The target is a Clostridium protein annotated as containing a sensor histidine kinase NatK-like C-terminal domain: MDNNDIESAEKYLKKITKSVESLNLKVNTGNPFADAVISEKYNICINKNIEFKCNVKIPPNFKIDPFDLCILLANALDNAIEASDKIAQKNMLKFIHIRTILNKSFIIFEIKNSILGYLSENNLTTSKDDASNHGLGLLIIKNTANKYLGTTYIETSENLFTLNIMLQT

The starting binder is a nanobody: QVQLQESGGGLVQPGGSLRLSCAASGSISSLILVGWYRQVPGKERELVATIFRGGNTFFADSARGRFTISRGNAKNTVYLQMNNLKPEDTAVYYCWSQSGYEPSDQTWGQGTQVTVSS

Computed backbone of the complex, before any changes:
């Protein structure tokens, strides 16, 4: 079972090579842990025909535990991918755009994604499928942000969902 | 380009309260963040409180539990209510906003002096 994976190793190597090429061309945040997570999620977006844009810059002196950073970004991008992937209509653009807002006091990660229709307050709070990662992922993000004296903020409009994760530096 | 004007500073005794106001020349609803920084002479400006466009608030540790931030519905105004003031709160308080994603999208007010002394 562990030794019959030569084909799996070759596929894994191809994934790594493709991720490195994406990192060199599209994802260069200044933080290697963020680069790795974002590249992985970018590859998933390609496979799901989701347009992905990244304008993330992380200052080299930003003090965040690499595990916490990975948890924040992975959960945020997974939620965005799940929501965008639910769009069945061929005429609707599926997209995710992650970017940062920086100053000396804080960093904000802003993750925008397409959604099917609009989320009302009731849909945001009651239509959450508790069996899915979506609700748990947002709780994990909020708890991790609080660890850095931060907060989260959600905006919705027509076909757009925006998650802001604010951390103190 | 939104312009910000602070008011409400002054001299107050320890344990007292002040309410700072920040008037914006345009709609606050177009700004991602609006809030307050303060600066003690010889030190860098530090964040005190901010409010997101949707109403969520964020406070520095030094302000939690003593300060609140709010905005007027029909006004272009943001308020900082400061209670149980301490001498350490003595500073120039600046209204500040972030309208976009770049450092150049920040706007600062001229500042208002808050002095807490017995």
């Amino acid at each position: 079972m562990d030794n019959n994976d030569i084909e799996s190793a070759e596929k894994y190597l191809k994934k790594i090579t493709k991720s490195v090429e994406s990192l060199n061309l599209k994802v260069n945040t200044g933080n290697p842990f963020a680069d790795a997570v974002i590249s992985e999620k970018y590859n998933i977006c390609i496979n799901k025909n989701i347009e992905f844009k990244c304008n993330v810059k992380i200052p080299p002196n930003f003090k965040i535990d690499p595990f916490d950073l990975c948890i924040l970004l992975a959960n945020a991008l997974d939620n965005a991918i799940e929501a965008s992937d639910k769009i069945a209509q061929k005429n609707m653009l599926k997209f995710i755009h992650i970017r940062t807002i920086l100053n000396k006091s804080f960093i904000i990660f802003e993750i925008k994604n397409s959604i099917l229709g609009y989320l009302s307050e009731n849909n945001l709070t009651t239509s959450k499928d508790d069996a899915s990662n979506h609700g748990l992922g947002l709780l994990i993000i909020k708890n991790t942000a609080n660890k850095y004296l931060g907060t989260t903020y959600i905006e919705t409009s027509e076909n757009l969902f925006t998650l802001n994760i604010m951390l103190q530096t | 380009q939104v312009q910000l004007q602070e008011s409400g500073g002054g001299l107050v005794q320890p344990g007292g309260s002040l309410r700072l106001s920040c008037a914006a020349s345009g709609s606050i609803s177009s700004l991602i963040l609006v809030g307050w920084y303060r600066q003690v002479p010889g030190k860098e400006r530090e964040l005190v409180a901010t409010i997101f466009r949707g109403g969520n608030t964020f406070f520095a540790d030094s302000a939690r539990g003593r300060f609140t931030i709010s905005r007027g519905n029909a006004k272009n105004t943001v308020y900082l209510q400061m209670n149980n003031l301490k001498p350490e709160d003595t500073a120039v308080y600046y209204c500040w906003s972030q309208s976009g994603y770049e450092p150049s999208d920040q706007t600062w007010g001229q500042g208002t002096q808050v002095t807490v002394s017995s």

The site considered here lies mostly on the target's strands, where greasy Ile101, Phe106, Ile108, Tyr153 and Met166 mix with polar Asn103 and Asn164 and charged Lys57, Arg99, Glu110 and Glu155. All structures and binding outcomes come from computation, with none from experiment. Numbering is sequential along each chain, without an antibody scheme, and every swap is in the nanobody. The starting design, which cannot be placed reliably on the target, begins as the best design so far.

What follows from Phe52 to Met and Phe58 to Tyr in CDR2, with Gly100 to Pro in CDR3?

Prediction: The mutant is a poorer predicted binder than the start. Met is more flexible than Phe and Pro stiffens the backbone, but neither design docks convincingly, so contacts offer no explanation.

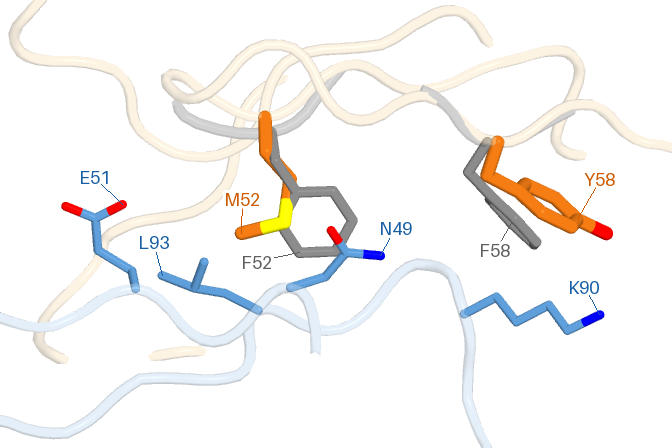
Phe58 to Tyr and Phe52 to Met near target Asn49, Glu51 and Lys90, with the old binder overlaid on the new pose (old side chains gray, new orange, target blue). Only one of the repeated predictions is pictured each time, with dashes for its possible hydrogen bonds; a bond that most other predictions lack is treated as absent in the text.

How does Tyr101 to Trp, in CDR3, fare?

Prediction: It gives a poorer predicted binder than the start. The ring system grows, and the pose remains uncertain.

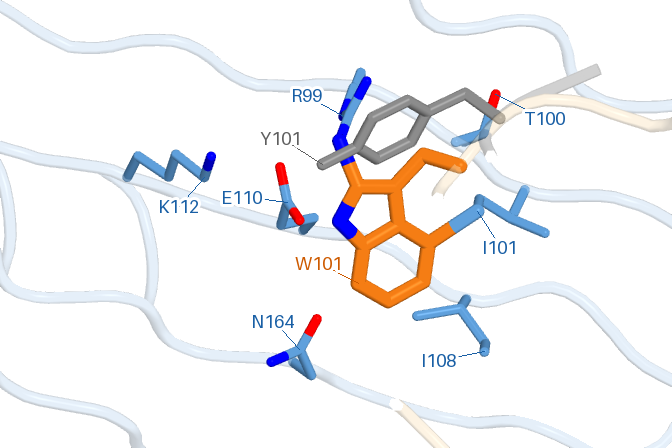
Tyr101 to Trp near target Arg99, Ile101 and Glu110.

What about Phe52 to Tyr alone?

Prediction: The result is a poorer predicted binder. The added hydroxyl could form hydrogen bonds, but no trustworthy pose shows a partner.

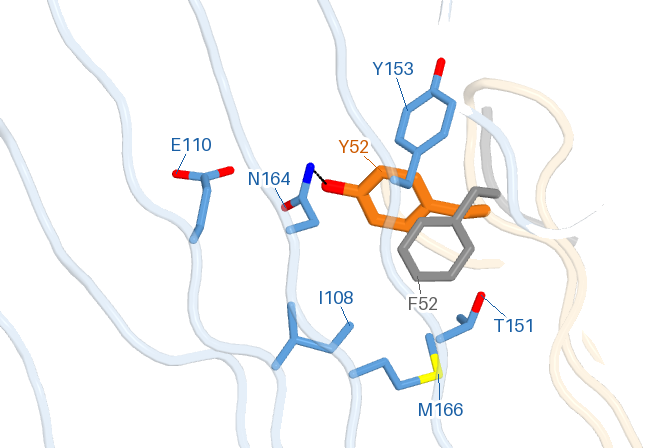
Phe52 to Tyr near target Ile108, Tyr153 and Asn164.

Suppose Phe52 to Gln accompanies Gly100 to Trp?

Prediction: This pair makes a poorer predicted binder than the start. CDR2 loses a ring and CDR3 gains one, with placement still unresolved.

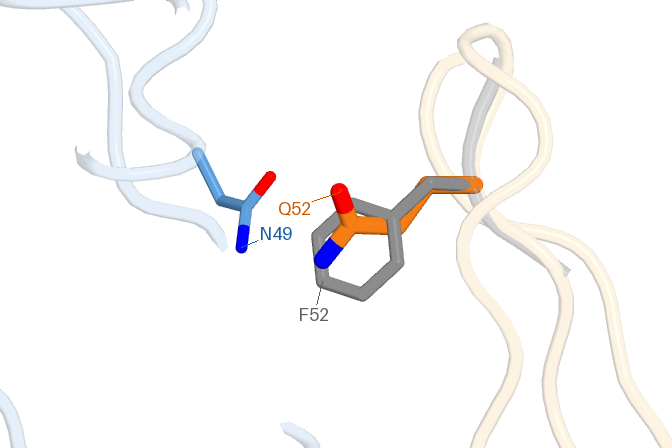
Phe52 to Gln near target Asn49, with the old binder overlaid.

What do Gly54 to Ser and Phe58 to Glu do in CDR2?

Prediction: They yield a poorer predicted binder. The loop becomes more polar, but without a dependable pose neither swap can be blamed.

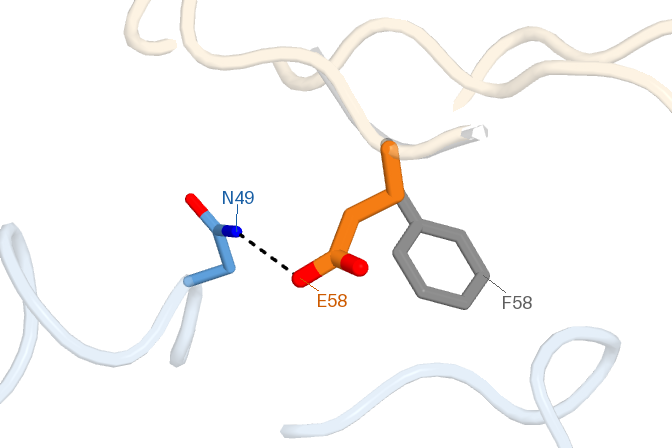
Phe58 to Glu near target Asn49, with the old binder overlaid.

How do Phe52 to Leu, Phe58 to Tyr and Phe59 to Met combine?

Prediction: Again the mutant is a poorer predicted binder than the start. CDR2 becomes less aromatic, and no reliable interface emerges.

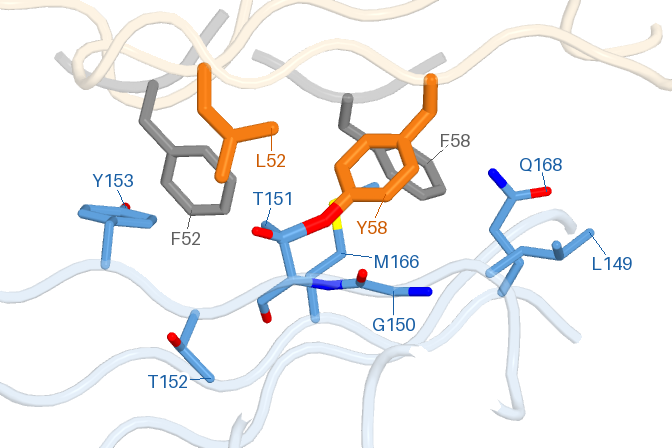
Phe58 to Tyr and Phe52 to Leu near target Thr151, Tyr153 and Met166.

What is the effect of Tyr101 to Phe?

Prediction: It is a comparable predicted binder, still without a settled pose. The hydroxyl seems to matter little, and the start is retained.

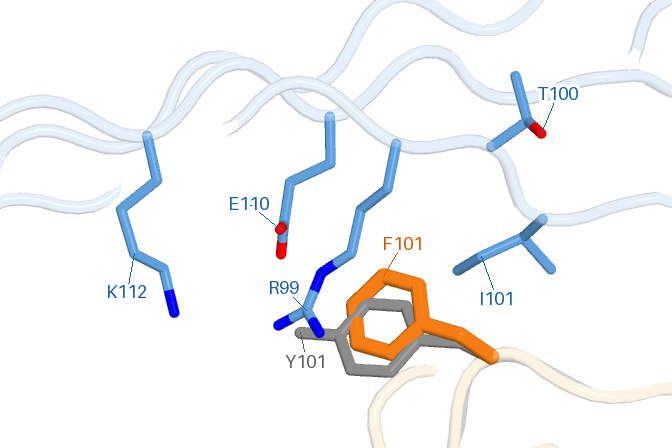
Tyr101 to Phe near target Arg99, Ile101 and Glu110.

And Phe58 to Tyr by itself?

Prediction: A poorer predicted binder results. All mutants carrying this swap trail the start, though their uncertain poses cannot say why.

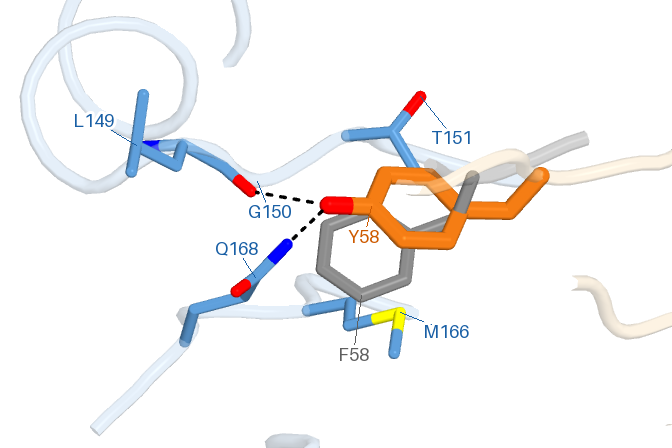
Phe58 to Tyr near target Thr151, Met166 and Gln168.

What happens with Leu33 to Phe, in CDR1, plus Tyr101 to Glu?

Prediction: The mutant is a better predicted binder and becomes the best design so far. A credible pose appears, with Phe33 resting on the target's hydrophobic Phe106 and Ile108. Glu101 lies along target Arg99, forms a salt bridge with it, and hydrogen bonds backbone to backbone with target Leu102. An acid plausibly suits that arginine better than the aromatic residues did, but the credit cannot be divided between the swaps.

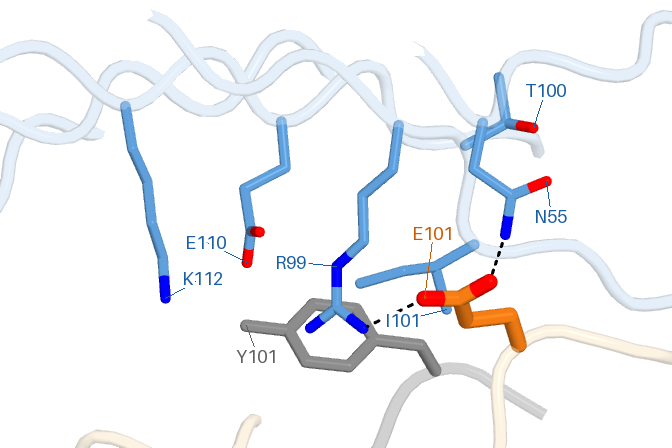
Tyr101 to Glu near target Asn55, Arg99 and Ile101.

What comes of adding Phe58 to Leu and, in CDR3, Gln98 to Phe and Pro103 to Leu?

Prediction: This is a far poorer predicted binder than the best design so far, and the pose turns uncertain. Before the swaps, Phe58 touches target Met166, Pro103 touches target Leu102, and Gln98 hydrogen bonds to target Asn103 and the Leu102 backbone. A Phe side chain cannot make those bonds, which may explain part of the loss.

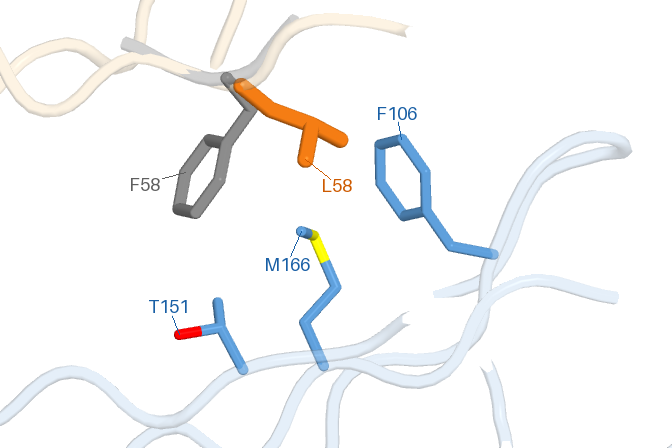
Phe58 to Leu near target Phe106 and Met166, overlaid on the earlier pose.

What if Phe33 to Ala, Gly54 to Arg and Glu101 to Tyr are combined?

Prediction: They produce a poorer predicted binder, no longer reliably placed. Gly54 has no consistent contact to lose, so the likelier costs are the ring against target Phe106 and Ile108 and the charge facing target Arg99.

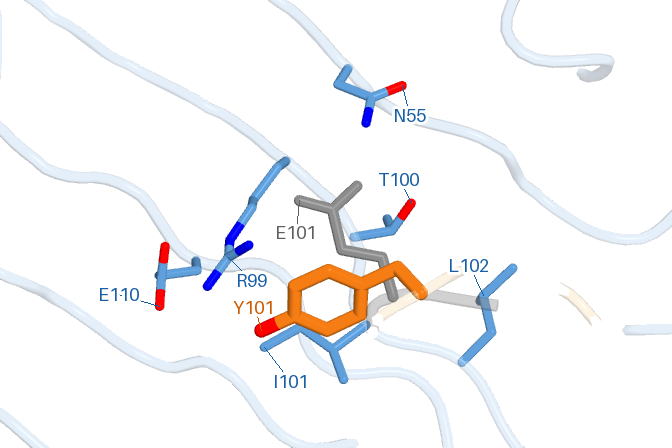
Glu101 to Tyr near target Arg99 and Leu102, overlaid on the earlier pose.

Where does Gln98 to His lead?

Prediction: This swap alone makes a far poorer predicted binder, with no dependable pose. His is polar too, but its rigid ring probably cannot reproduce the amide's hydrogen bonds to target Asn103 and the Leu102 backbone. Geometry appears to matter as well as polarity.

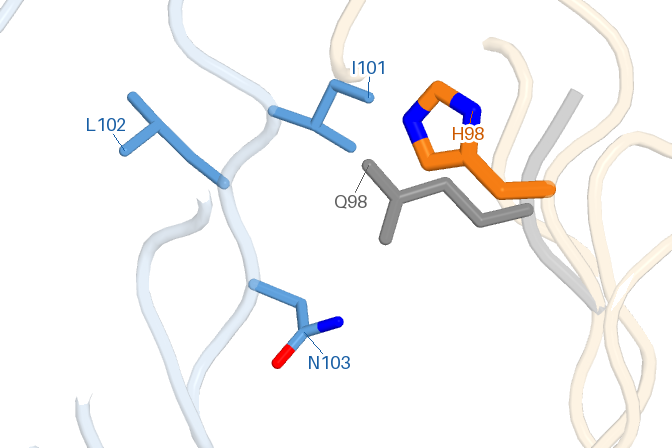
Gln98 to His near target Leu102 and Asn103, overlaid on the earlier pose.

How do Phe52 to His and Glu101 to Gln fare?

Prediction: The mutant is a far poorer predicted binder, and its placement is doubtful. His puts a smaller, polar ring where Phe52 meets target Ile108 and Asn164. Gln keeps Glu's shape but lacks the charge for the salt bridge to target Arg99. Either could be responsible.

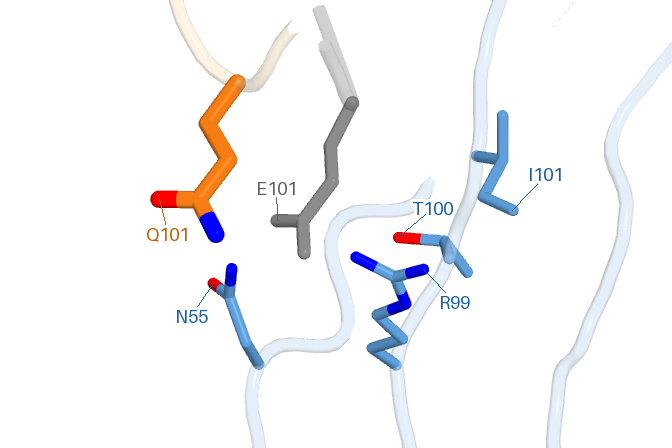
Glu101 to Gln near target Asn55 and Arg99, overlaid on the earlier pose.

What about Phe33 to Arg with Gly54 to Ser?

Prediction: The outcome is a far poorer predicted binder without a clear pose. A charge replacing the ring on target Phe106 and Ile108 is a plausible cause, although Ser could also constrain CDR2.

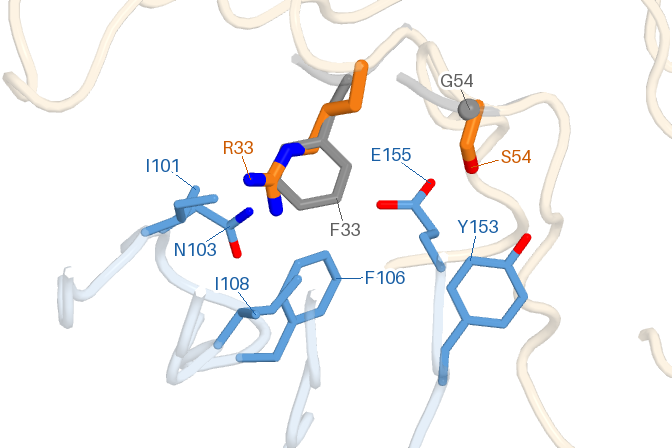
Phe33 to Arg and Gly54 to Ser near target Phe106, Ile108 and Tyr153, overlaid on the earlier pose.

What follows from Arg53 to Gly in CDR2 and Gln106 to Arg in CDR3?

Prediction: Together they give a far poorer predicted binder that no longer docks convincingly. The old contacts do not explain this: Gln106 only grazes target Asn103, and removing Arg53 should relieve repulsion from target Arg99.

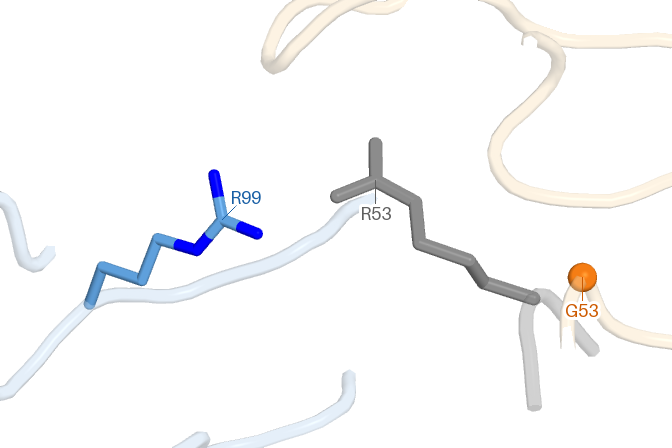
Arg53 to Gly near target Arg99, overlaid on the earlier pose.

And Phe58 to Leu, Gln98 to Phe and Glu101 to Gln together?

Prediction: This too is a far poorer predicted binder, with an uncertain pose. It gives up the ring on target Met166, the amide bonded to target Leu102 and Asn103, and the charge paired with target Arg99. Their separate costs are unknown.

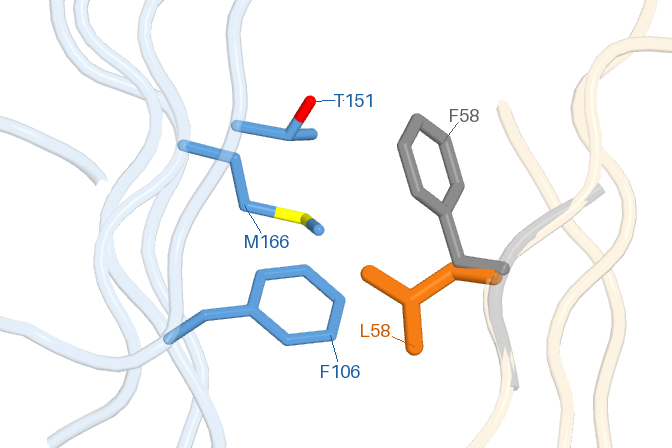
Phe58 to Leu near target Thr151 and Met166, overlaid on the earlier pose.

What does Asn56 to Trp do in CDR2?

Prediction: It makes a far better predicted binder and joins Phe33 and Glu101 in the best design so far. Asn56 reaches only target Tyr153, whereas Trp also covers Thr151, Thr152, Asn164 and Met166. The broad indole probably buries strand surface that the small amide leaves exposed.

Elsewhere, the nanobody's Tyr37 gains a hydrogen bond to target Asn103, its Phe59 backbone bonds to target Gln168, and its Trp96 meets target Phe106. The whole interface seems to settle more closely.

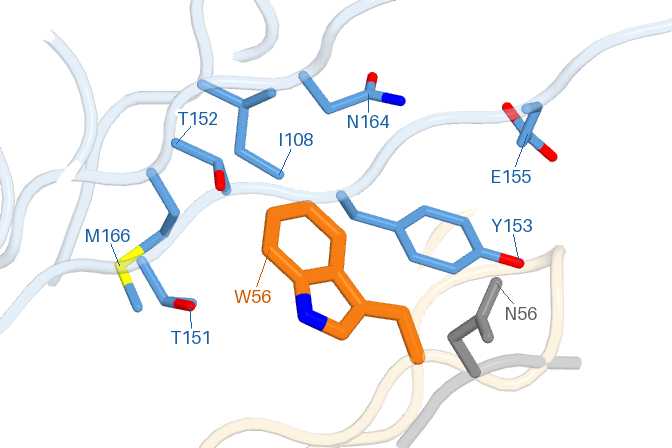
Asn56 to Trp near target Thr151, Tyr153 and Met166.

How do Phe52 to Tyr and, in CDR3, Glu102 to Asp and Gln106 to Glu play out?

Prediction: The mutant is a far better predicted binder than the best design so far, and all the swaps are kept. Phe52 touches target Ile101, Ile108 and Asn164. Tyr leaves Ile101, adds Tyr153 and Met166, and hydrogen bonds to Asn164. Where Glu102 merely brushes target Leu102, Asp forms a salt bridge with target Lys57. Glu106 sits more firmly on target Asn103 than Gln does.

The nanobody's Tyr37 also shifts from target Asn103 toward Lys104, and its Phe33 loses target Ile101. No swap is isolated here. Phe52 to Tyr alone sets the starting design back, so any benefit from it presumably depends on the other changes.

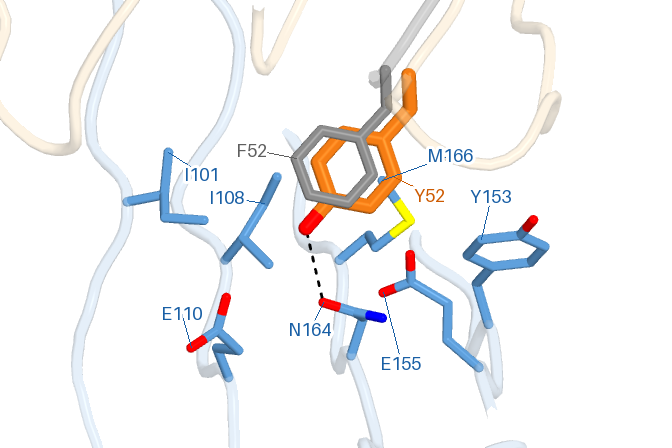
Phe52 to Tyr near target Ile108, Tyr153, Asn164 and Met166.

This design is the best overall, a far better predicted binder than the start, with a confidently modelled interface. It carries Phe33, Tyr52, Trp56, Glu101, Asp102 and Glu106: QVQLQESGGGLVQPGGSLRLSCAASGSISSLIFVGWYRQVPGKERELVATIYRGGWTFFADSARGRFTISRGNAKNTVYLQMNNLKPEDTAVYYCWSQSGEDPSDETWGQGTQVTVSS

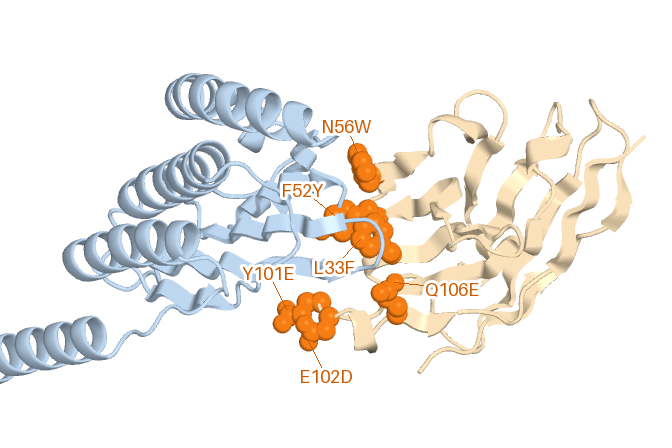
The final complex, with the target pale blue, the binder pale orange and the changed side chains as orange spheres.

The predictions favor aromatic side chains over the target's Phe106, Ile108, Tyr153 and Met166, supplied by the binder's Phe33, Tyr52, Trp56 and Phe58. Trp56 has the clearest support, having been added alone. They also favor the binder's Gln98, whose amide bonds to target Asn103 and the Leu102 backbone, and acids at binder positions 101 and 102, facing target Arg99 and Lys57. The binder's Arg53 looks worth keeping, since in the final model it forms salt bridges with target Glu110 and Glu155 despite lying near Arg99.

The predictions argue against replacing Gln98, even with polar His. Less firmly, because these swaps come in combinations, they disfavor small or charged side chains at binder position 33, His at 52, Leu at 58 and loss of the negative charge at 101.